Biochemist: What surface of the target does this binder cover?

Structural biologist: A stretch of beta strand, its neighbouring loops and part of a helix on a RelE/ParE family toxin from a type II toxin-antitoxin system. The structures and binding outcomes are all computed, with nothing measured.

Biochemist: The target sequence is: MRLFMFTSQAKDDLHAFAGDEAGSKLPSKYAPWGLTGTLGSRESPPHKFPRKAIEQAISTDGFQLWRMKSKG

The starting nanobody, numbered sequentially along its chain, is: DVQLVESGGGLVHPGGSLRLSCAASGRTSDIPSMGWFRQAPGKDREFVAAIRLSKDPRYYADSVQGRFTISRDNDKNSVYLQMNSLKPEDTAVYYCAAPSPEEISFLLVLDDYWGRGTQVTVSS

In silico complex, binder last:
């Protein structure tokens, strides 16, 4: 499964994985979303996030959110 | 707010085991998940494991799958990381983390509340 990576322009450090290039299922609460890249089926997600869990969330909910905010 | 306190780190030989604990206190009733990240010197933080607190799926980084087990104790508001077959590359500071439930649902990644970390060193 190809993954599409997005960054929210409304909420700092908020990112998403989606199943389509348009990000048609991304939550509108954090819109607008900007496409920042893609991952082919053999490429590893950033920060070693588990691809299988991301794919399950996309299948179930249409997206998987993630955030890596600096402490303090 | 939520406070997270890690414990259980230490020095072990390769092939050894450690059990990390993370106790949560404060406003814990709405936290959707908890988990562990780690950071070795000069590297980015990386995901290790997470558990959903309202359902029971567990998630692991590929590099620890089969060696590490995350579990929870709801009565103590705690999660645990059982680390077996430890390798030198597992050497890092391990952080417990949780998201803020008010802003983000269905978050696999834990980032709004972080503990101070506990050092794990795997060395001969």
């Amino acid at each position: 499964m190809r993954l599409f990576m997005f960054t929210s322009q409304a909420k700092d450090d908020l990112h998403a994985f989606a199943g389509d290039e348009a990000g048609s299922k991304l939550p509108s609460k954090y819109a607008p979303w900007g496409l920042t890249g893609t991952l082919g089926s053999r490429e590893s997600p950033p920060h070693k996030f588990p691809r299988k869990a991301i794919e399950q969330a996309i299948s179930t909910d249409g997206f998987q959110l993630w955030r890596m905010k600096s402490k303090g | 707010d939520v406070q997270l306190v890690e414990s259980g780190g230490g020095l072990v030989h390769p092939g050894g085991s450690l059990r990390l604990s993370c106790a949560a206190s404060g406003r814990t009733s709405d936290i959707p998940s908890m988990g562990w990240f780690r950071q070795a010197p000069g590297k980015d933080r990386e995901f290790v494991a997470a558990i959903r607190l309202s359902k029971d799926p567990r998630y692991y980084a590929d590099s620890v799958q089969g060696r590490f087990t995350i579990s929870r104790d709801n009565d103590k508001n705690s999660v645990y990381l059982q680390m077996n077959s430890l390798k030198p590359e597992d050497t890092a500071v391990y952080y417990c983390a949780a998201p803020s439930p008010e802003e983000i649902s269905f978050l696999l990644v834990l980032d709004d509340y972080w503990g101070r970390g506990t050092q794990v060193t795997v060395s001969s």

How do they meet?

Structural biologist: The binder's CDR3 loop runs along the target's Gln64 to Arg67, while its framework residues Phe37 and Phe47 rest against the target's Phe49. Each trial mutates the parent, meaning the best binder so far.

Biochemist: Would leucine in place of Ile104, with glutamate in place of Phe106, help or hurt the interaction?

Structural biologist: Hurt, the prediction says. Ile104 touches the target's Leu65, while Phe106 lies against its Asp61 and makes a backbone hydrogen bond to its Gln64. The variant has no reliable pose, but glutamate could be repelled by Asp61.

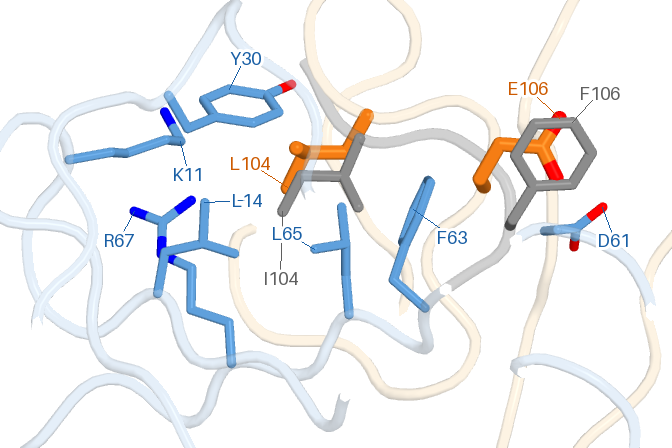
Leucine at 104 and glutamate at 106 near the target's Asp61 and Leu65, with old side chains gray, new ones orange and target residues blue. In every panel, a dashed line is a polar contact in that particular model; a bond that most other predictions lack is treated as absent in the text.

Biochemist: How does isoleucine in place of Arg52, with glycine in place of Leu107, change affinity?

Structural biologist: It probably lowers it sharply. Arg52, in CDR2, only grazes the target's Gln64, but Leu107 packs against its Leu65 and Trp66. No convincing pose emerges; glycine may give up that packing and loosen the loop.

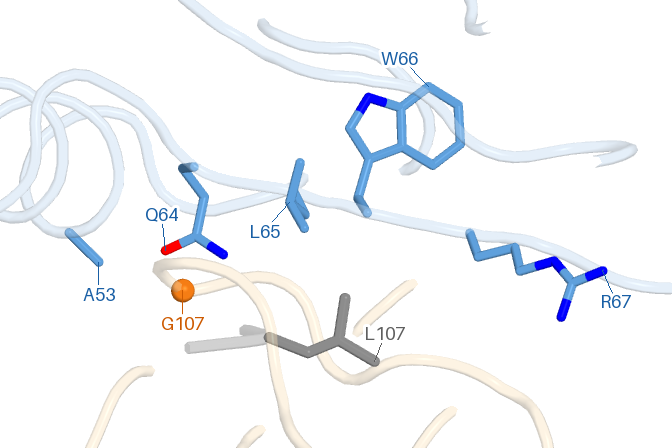
Glycine at 107, overlaid on the parent's pose, near the target's Leu65 and Trp66.

Biochemist: Evaluate isoleucine in place of Leu108, with threonine in place of Asp111.

Structural biologist: No discernible effect on predicted affinity. Leu108 contacts the target's Pro50, Ala53 and Gln64; isoleucine merely brushes the last two. Asp111 leans on the target's Arg67 and Met68, whereas threonine pairs backbone to backbone with Arg67 and Lys69. Losses and gains may cancel.

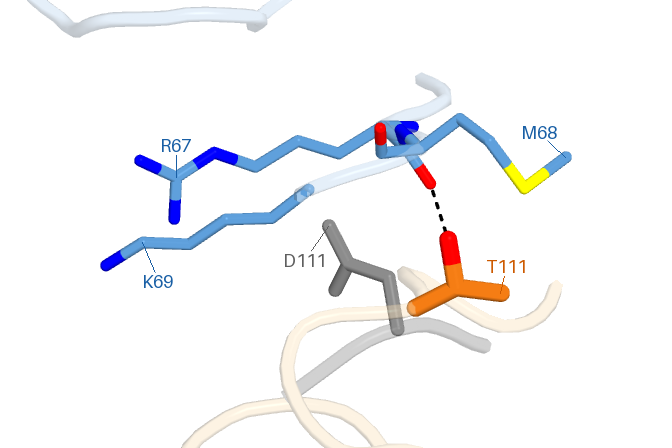
Threonine at 111 beside the target's Arg67, Met68 and Lys69.

Biochemist: Will the target be bound less tightly with tyrosines in place of Glu103 and Val109?

Structural biologist: Yes, much less tightly in the prediction. Glu103 forms a salt bridge with the target's Lys11, and Val109 nestles against its Phe49, Trp66 and Arg67. Losing the charge or burying a hydroxyl could be costly, though there is no dependable pose to check.

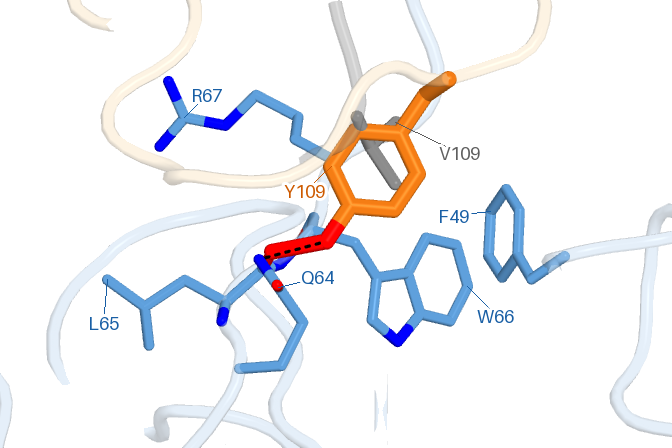
Tyrosine at 109 near the target's Phe49, Trp66 and Arg67.

Biochemist: Does phenylalanine in place of Ile104, with tryptophan in place of Asp112, reduce affinity?

Structural biologist: Yes, predicted affinity decreases. Position 104 loses the target's Leu65, and 112 trades its salt bridge with the target's Arg67 for backbone hydrogen bonds to Lys69 and Lys71. These apparently fail to compensate, and the binder's Val109 also leaves the target's Phe49.

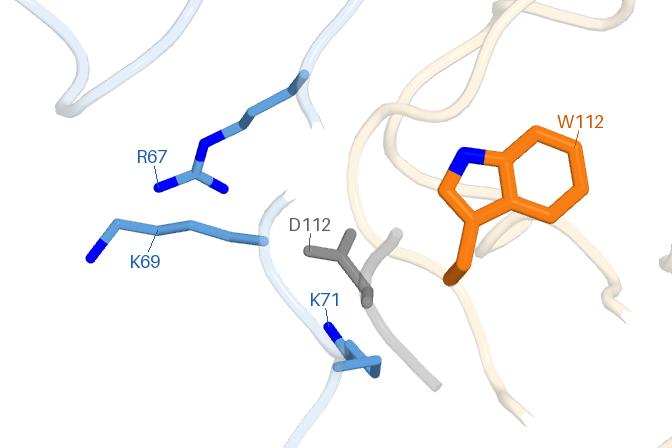
Tryptophan at 112 with the target's Arg67, Lys69 and Lys71.

Biochemist: Would asparagine in place of Leu107, with phenylalanine in place of Asp111, help or hurt?

Structural biologist: Neither, really, as modelled. Asparagine exchanges leucine's packing on the target's Leu65 and Trp66 for a hydrogen bond to Gln64, while Phe111 pairs with the backbone of the target's Arg67 and Lys69. The starting design remains the parent.

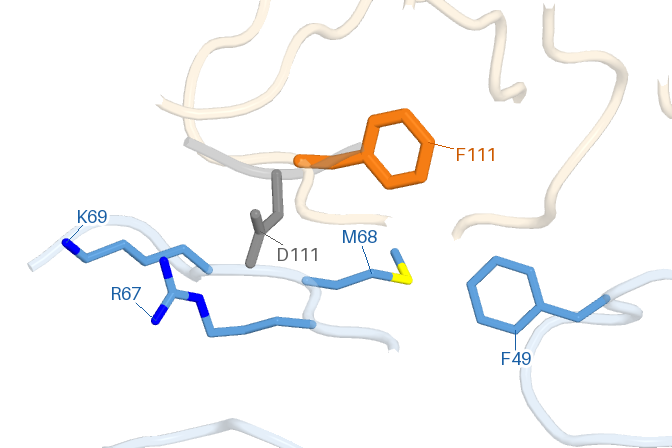
Phenylalanine at 111 near the target's Phe49, Arg67, Met68 and Lys69.

Biochemist: How does tryptophan in place of Glu103, with tyrosine in place of Leu107, change affinity?

Structural biologist: It probably lowers it greatly. Tryptophan cannot keep the salt bridge to the target's Lys11, and tyrosine may crowd the strand at Leu65 and Trp66. Without a trustworthy pose, both explanations are guesses.

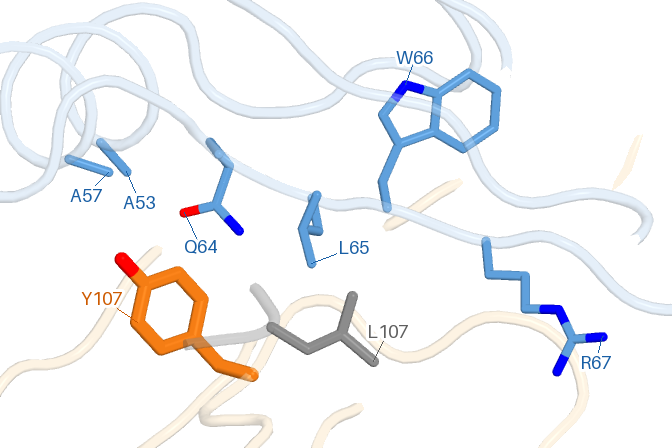
Tyrosine at 107, overlaid on the parent's pose, near the target's Gln64, Leu65 and Trp66.

Biochemist: Evaluate methionine in place of Glu102, with proline in place of Leu108.

Structural biologist: Computed affinity falls steeply. Glu102 hardly reaches the target's Lys29, while Leu108 sits against its Pro50, Ala53 and Gln64. The variant finds no clear pose, perhaps because proline restricts the backbone where the loop follows the target's strand.

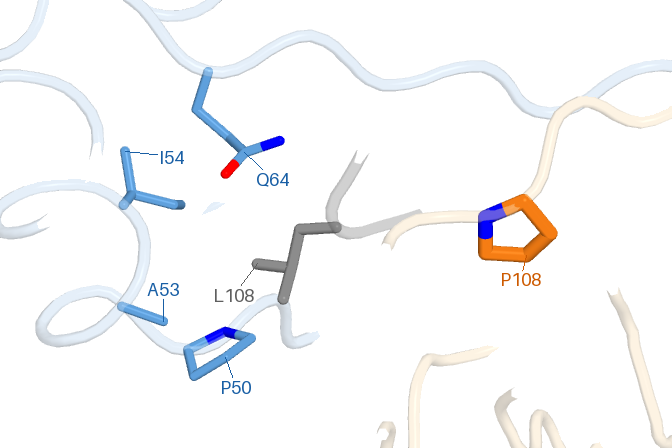
Proline at 108, overlaid on the parent's pose, near the target's Pro50, Ala53 and Gln64.

Biochemist: Will the target be bound less tightly with phenylalanine in place of Ser105?

Structural biologist: Yes, less tightly, by prediction. Ser105 has no consistent contact with the target and the variant has no reliable pose, so contacts don't explain this.

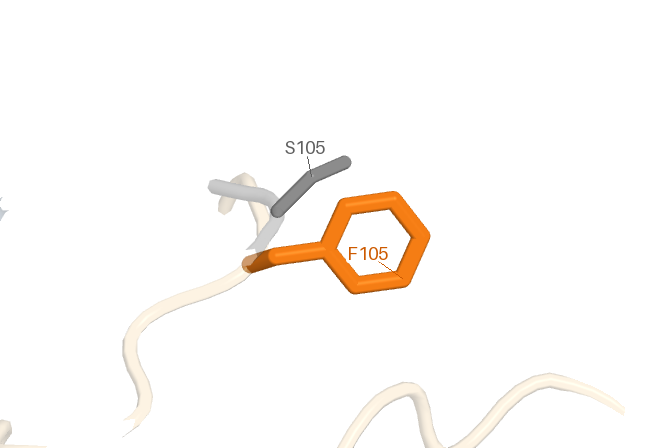
Phenylalanine at 105, with no target residue close enough to draw.

Biochemist: Does glutamine in place of Leu107, with phenylalanine in place of Val109, reduce affinity?

Structural biologist: No, predicted affinity increases, making this the parent. Glutamine keeps leucine's contact with the target's Leu65 and adds hydrogen bonds to that residue's backbone and to Gln64. Phe109 retains valine's contacts with the target's Phe49 and Trp66, reaches Pro50 and Gln64, and pairs with Arg67's backbone. An amide suits a strand edge and a ring suits an aromatic patch, but the credit cannot be divided.

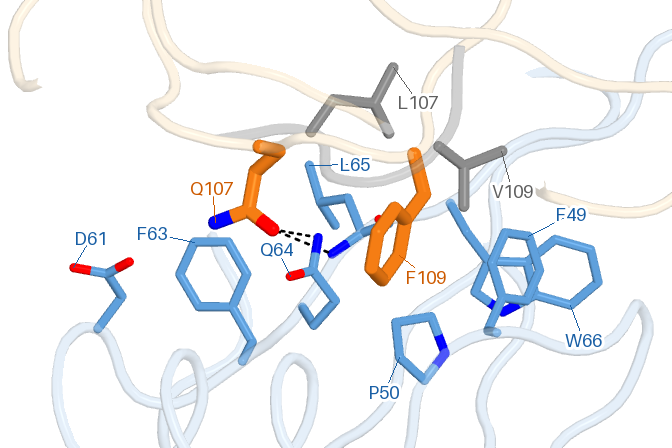
Glutamine at 107 and phenylalanine at 109 with the target's Phe49, Pro50, Gln64, Leu65 and Trp66.

Biochemist: Would glutamate in place of Gln107 help or hurt?

Structural biologist: Hurt badly, in the model, leaving no credible pose. Glutamate has nearly the same shape, but its side chain cannot donate hydrogen bonds, as glutamine's may do to the target's Gln64 and Leu65. It also brings negative charge near the target's Asp61.

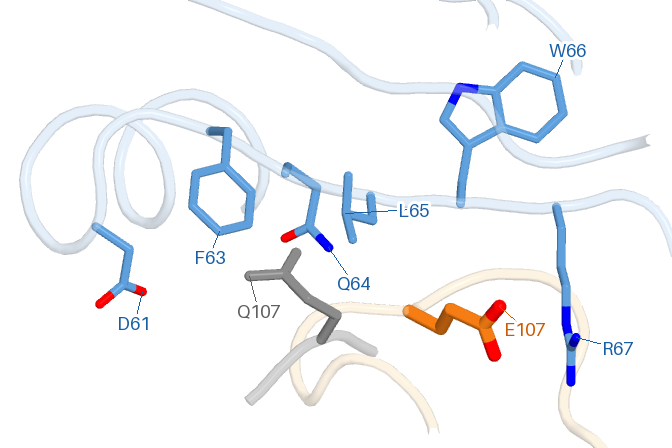
Glutamate at 107 near the target's Asp61, Gln64 and Leu65.

Biochemist: How does phenylalanine in place of Asp111, alone, change affinity for this parent?

Structural biologist: It probably raises it, and the mutation is kept. Aspartate here touches the target's Met68 and hydrogen-bonds to Lys69's backbone. Phe111 pairs backbone to backbone with both Arg67 and Lys69, and the binder's Trp114 gains contact with Met68. Since those bonds don't involve the ring, the benefit may come from how the loop settles.

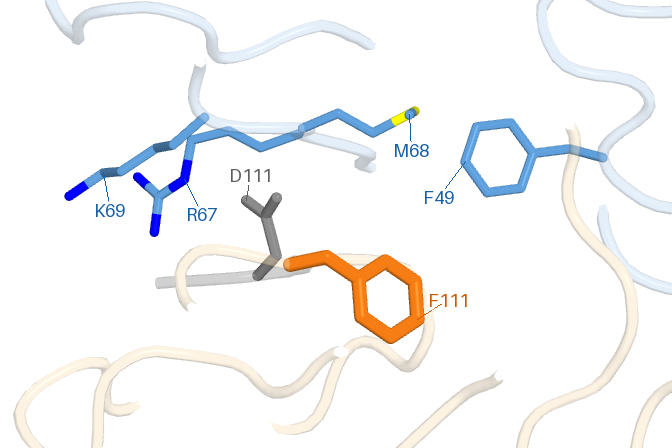
Phenylalanine at 111 alongside the target's Phe49, Arg67, Met68 and Lys69.

Biochemist: Evaluate valine in place of Tyr59, with asparagine in place of Phe106.

Structural biologist: Predicted affinity increases, and both mutations carry forward. Position 59, in CDR2, shifts its contact from the target's Ala53 to Pro50, and the binder's Ile104 picks up the target's Tyr30. Neither residue at 106 holds a lasting contact in this background. The compact valine may fit better, but neither mutation is isolated.

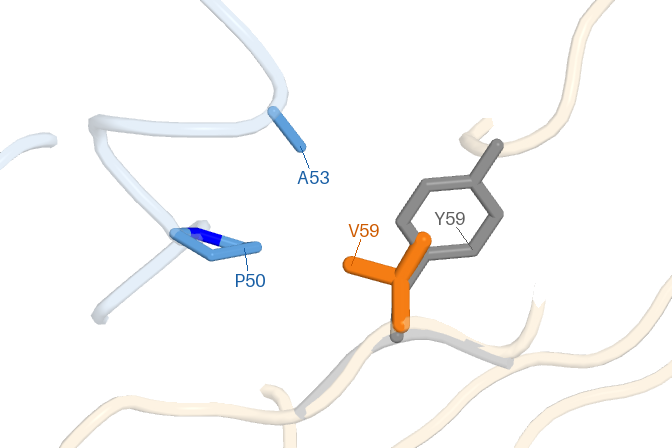
Valine at 59 near the target's Pro50 and Ala53.

Biochemist: Will the target be bound less tightly with proline in place of Ile104 and serine in place of Phe109?

Structural biologist: Yes, far less tightly, as computed. Proline loses the target's Tyr30. Serine keeps Phe49, Trp66 and the backbone pairing with Arg67, but misses Pro50, Ala53 and Gln64. That suggests nonpolar bulk matters at one or both positions.

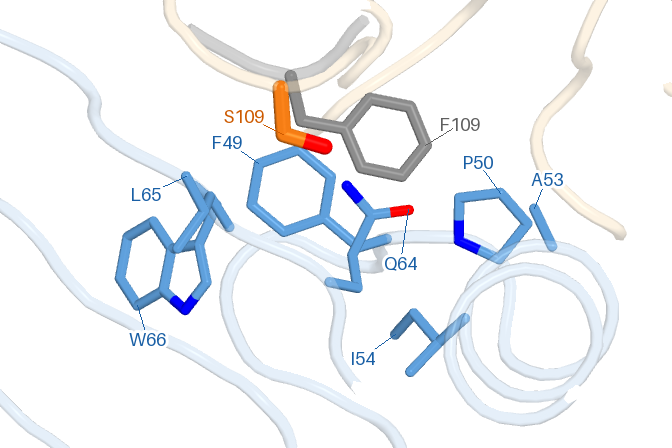
Serine at 109 amid the target's Phe49, Pro50, Ala53, Gln64 and Trp66.

Biochemist: Does glycine in place of Asp30, with phenylalanine in place of Ser105, reduce affinity?

Structural biologist: No, predicted affinity seems steady, so the parent stays. Position 30, in CDR1, makes no regular contact either way. Unlike serine, Phe105 reaches the target's Pro27, Tyr30, Phe63 and Leu65, but Ile104 loses Tyr30, possibly offsetting the gain.

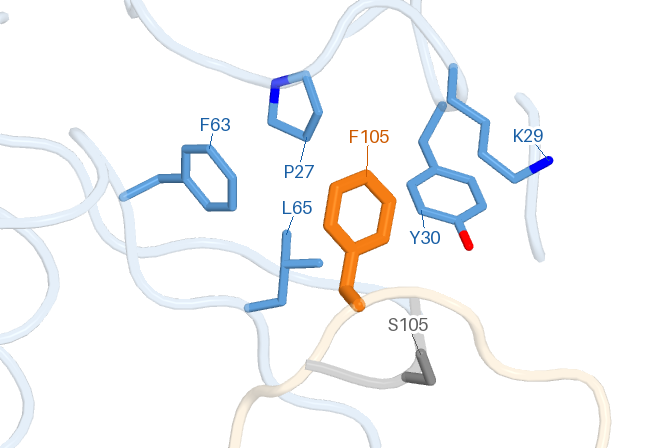
Phenylalanine at 105 near the target's Pro27, Tyr30, Phe63 and Leu65, with the parent overlaid on the new pose.

Biochemist: Would glutamate in place of Ile104, with phenylalanine in place of Ser105, help or hurt?

Structural biologist: Neither, really, in the prediction. Phe105 covers the same patch, while position 104 swaps packing on the target's Tyr30 for a salt bridge with Lys29. Such a bridge may add little when it competes with water.

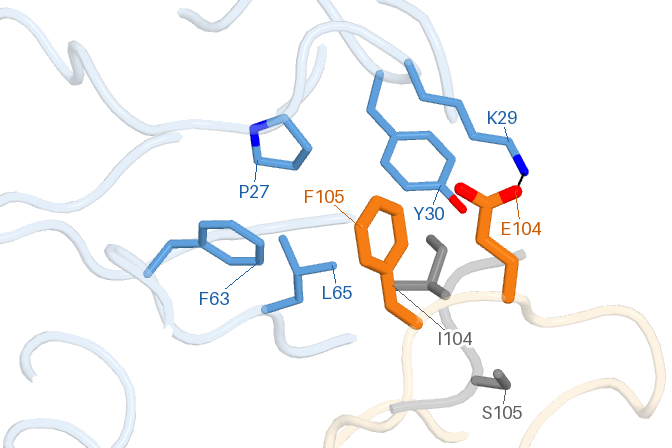
Glutamate at 104 and phenylalanine at 105 near the target's Lys29, Tyr30 and Phe63, with the parent overlaid on the new pose.

Biochemist: Which design comes out best?

Structural biologist: The parent carrying Val59, Asn106, Gln107, Phe109 and Phe111. It has a confidently modelled interface and is predicted to bind far better than the start: DVQLVESGGGLVHPGGSLRLSCAASGRTSDIPSMGWFRQAPGKDREFVAAIRLSKDPRVYADSVQGRFTISRDNDKNSVYLQMNSLKPEDTAVYYCAAPSPEEISNQLFLFDYWGRGTQVTVSS

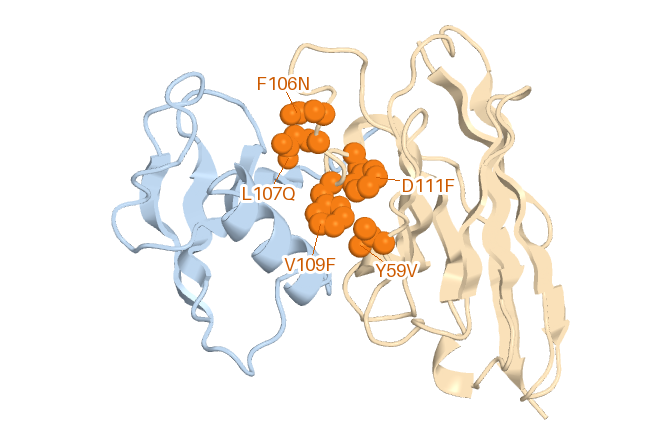
The final complex, with the target pale blue, the binder pale orange and side chains that differ from the start as orange spheres.

Biochemist: What does this target want from a binder?

Structural biologist: The predictions favor a CDR3 that pairs with the backbone of the target's Arg67 and Lys69, through phenylalanines at 109 and 111. The ring at 109 covers the target's Phe49, Pro50 and Trp66, while a neutral amide at 107 hydrogen-bonds to Gln64 and Leu65. The binder's Asp112 supplies a negative charge for Arg67, and its Phe37, Phe47, Val59, Ile104, Leu110 and Trp114 provide nonpolar packing around the site.

The clearest thing to avoid is negative charge at 107. Phenylalanine at 105 lowers predicted affinity in the starting design and brings no net gain in later pairs. The predictions also disfavor variants with glycine or tyrosine at 107, proline at 104 or 108, serine or tyrosine at 109, aromatics at 103, glutamate at 106 or tryptophan at 112, though each of those comes with a second mutation that may share the blame.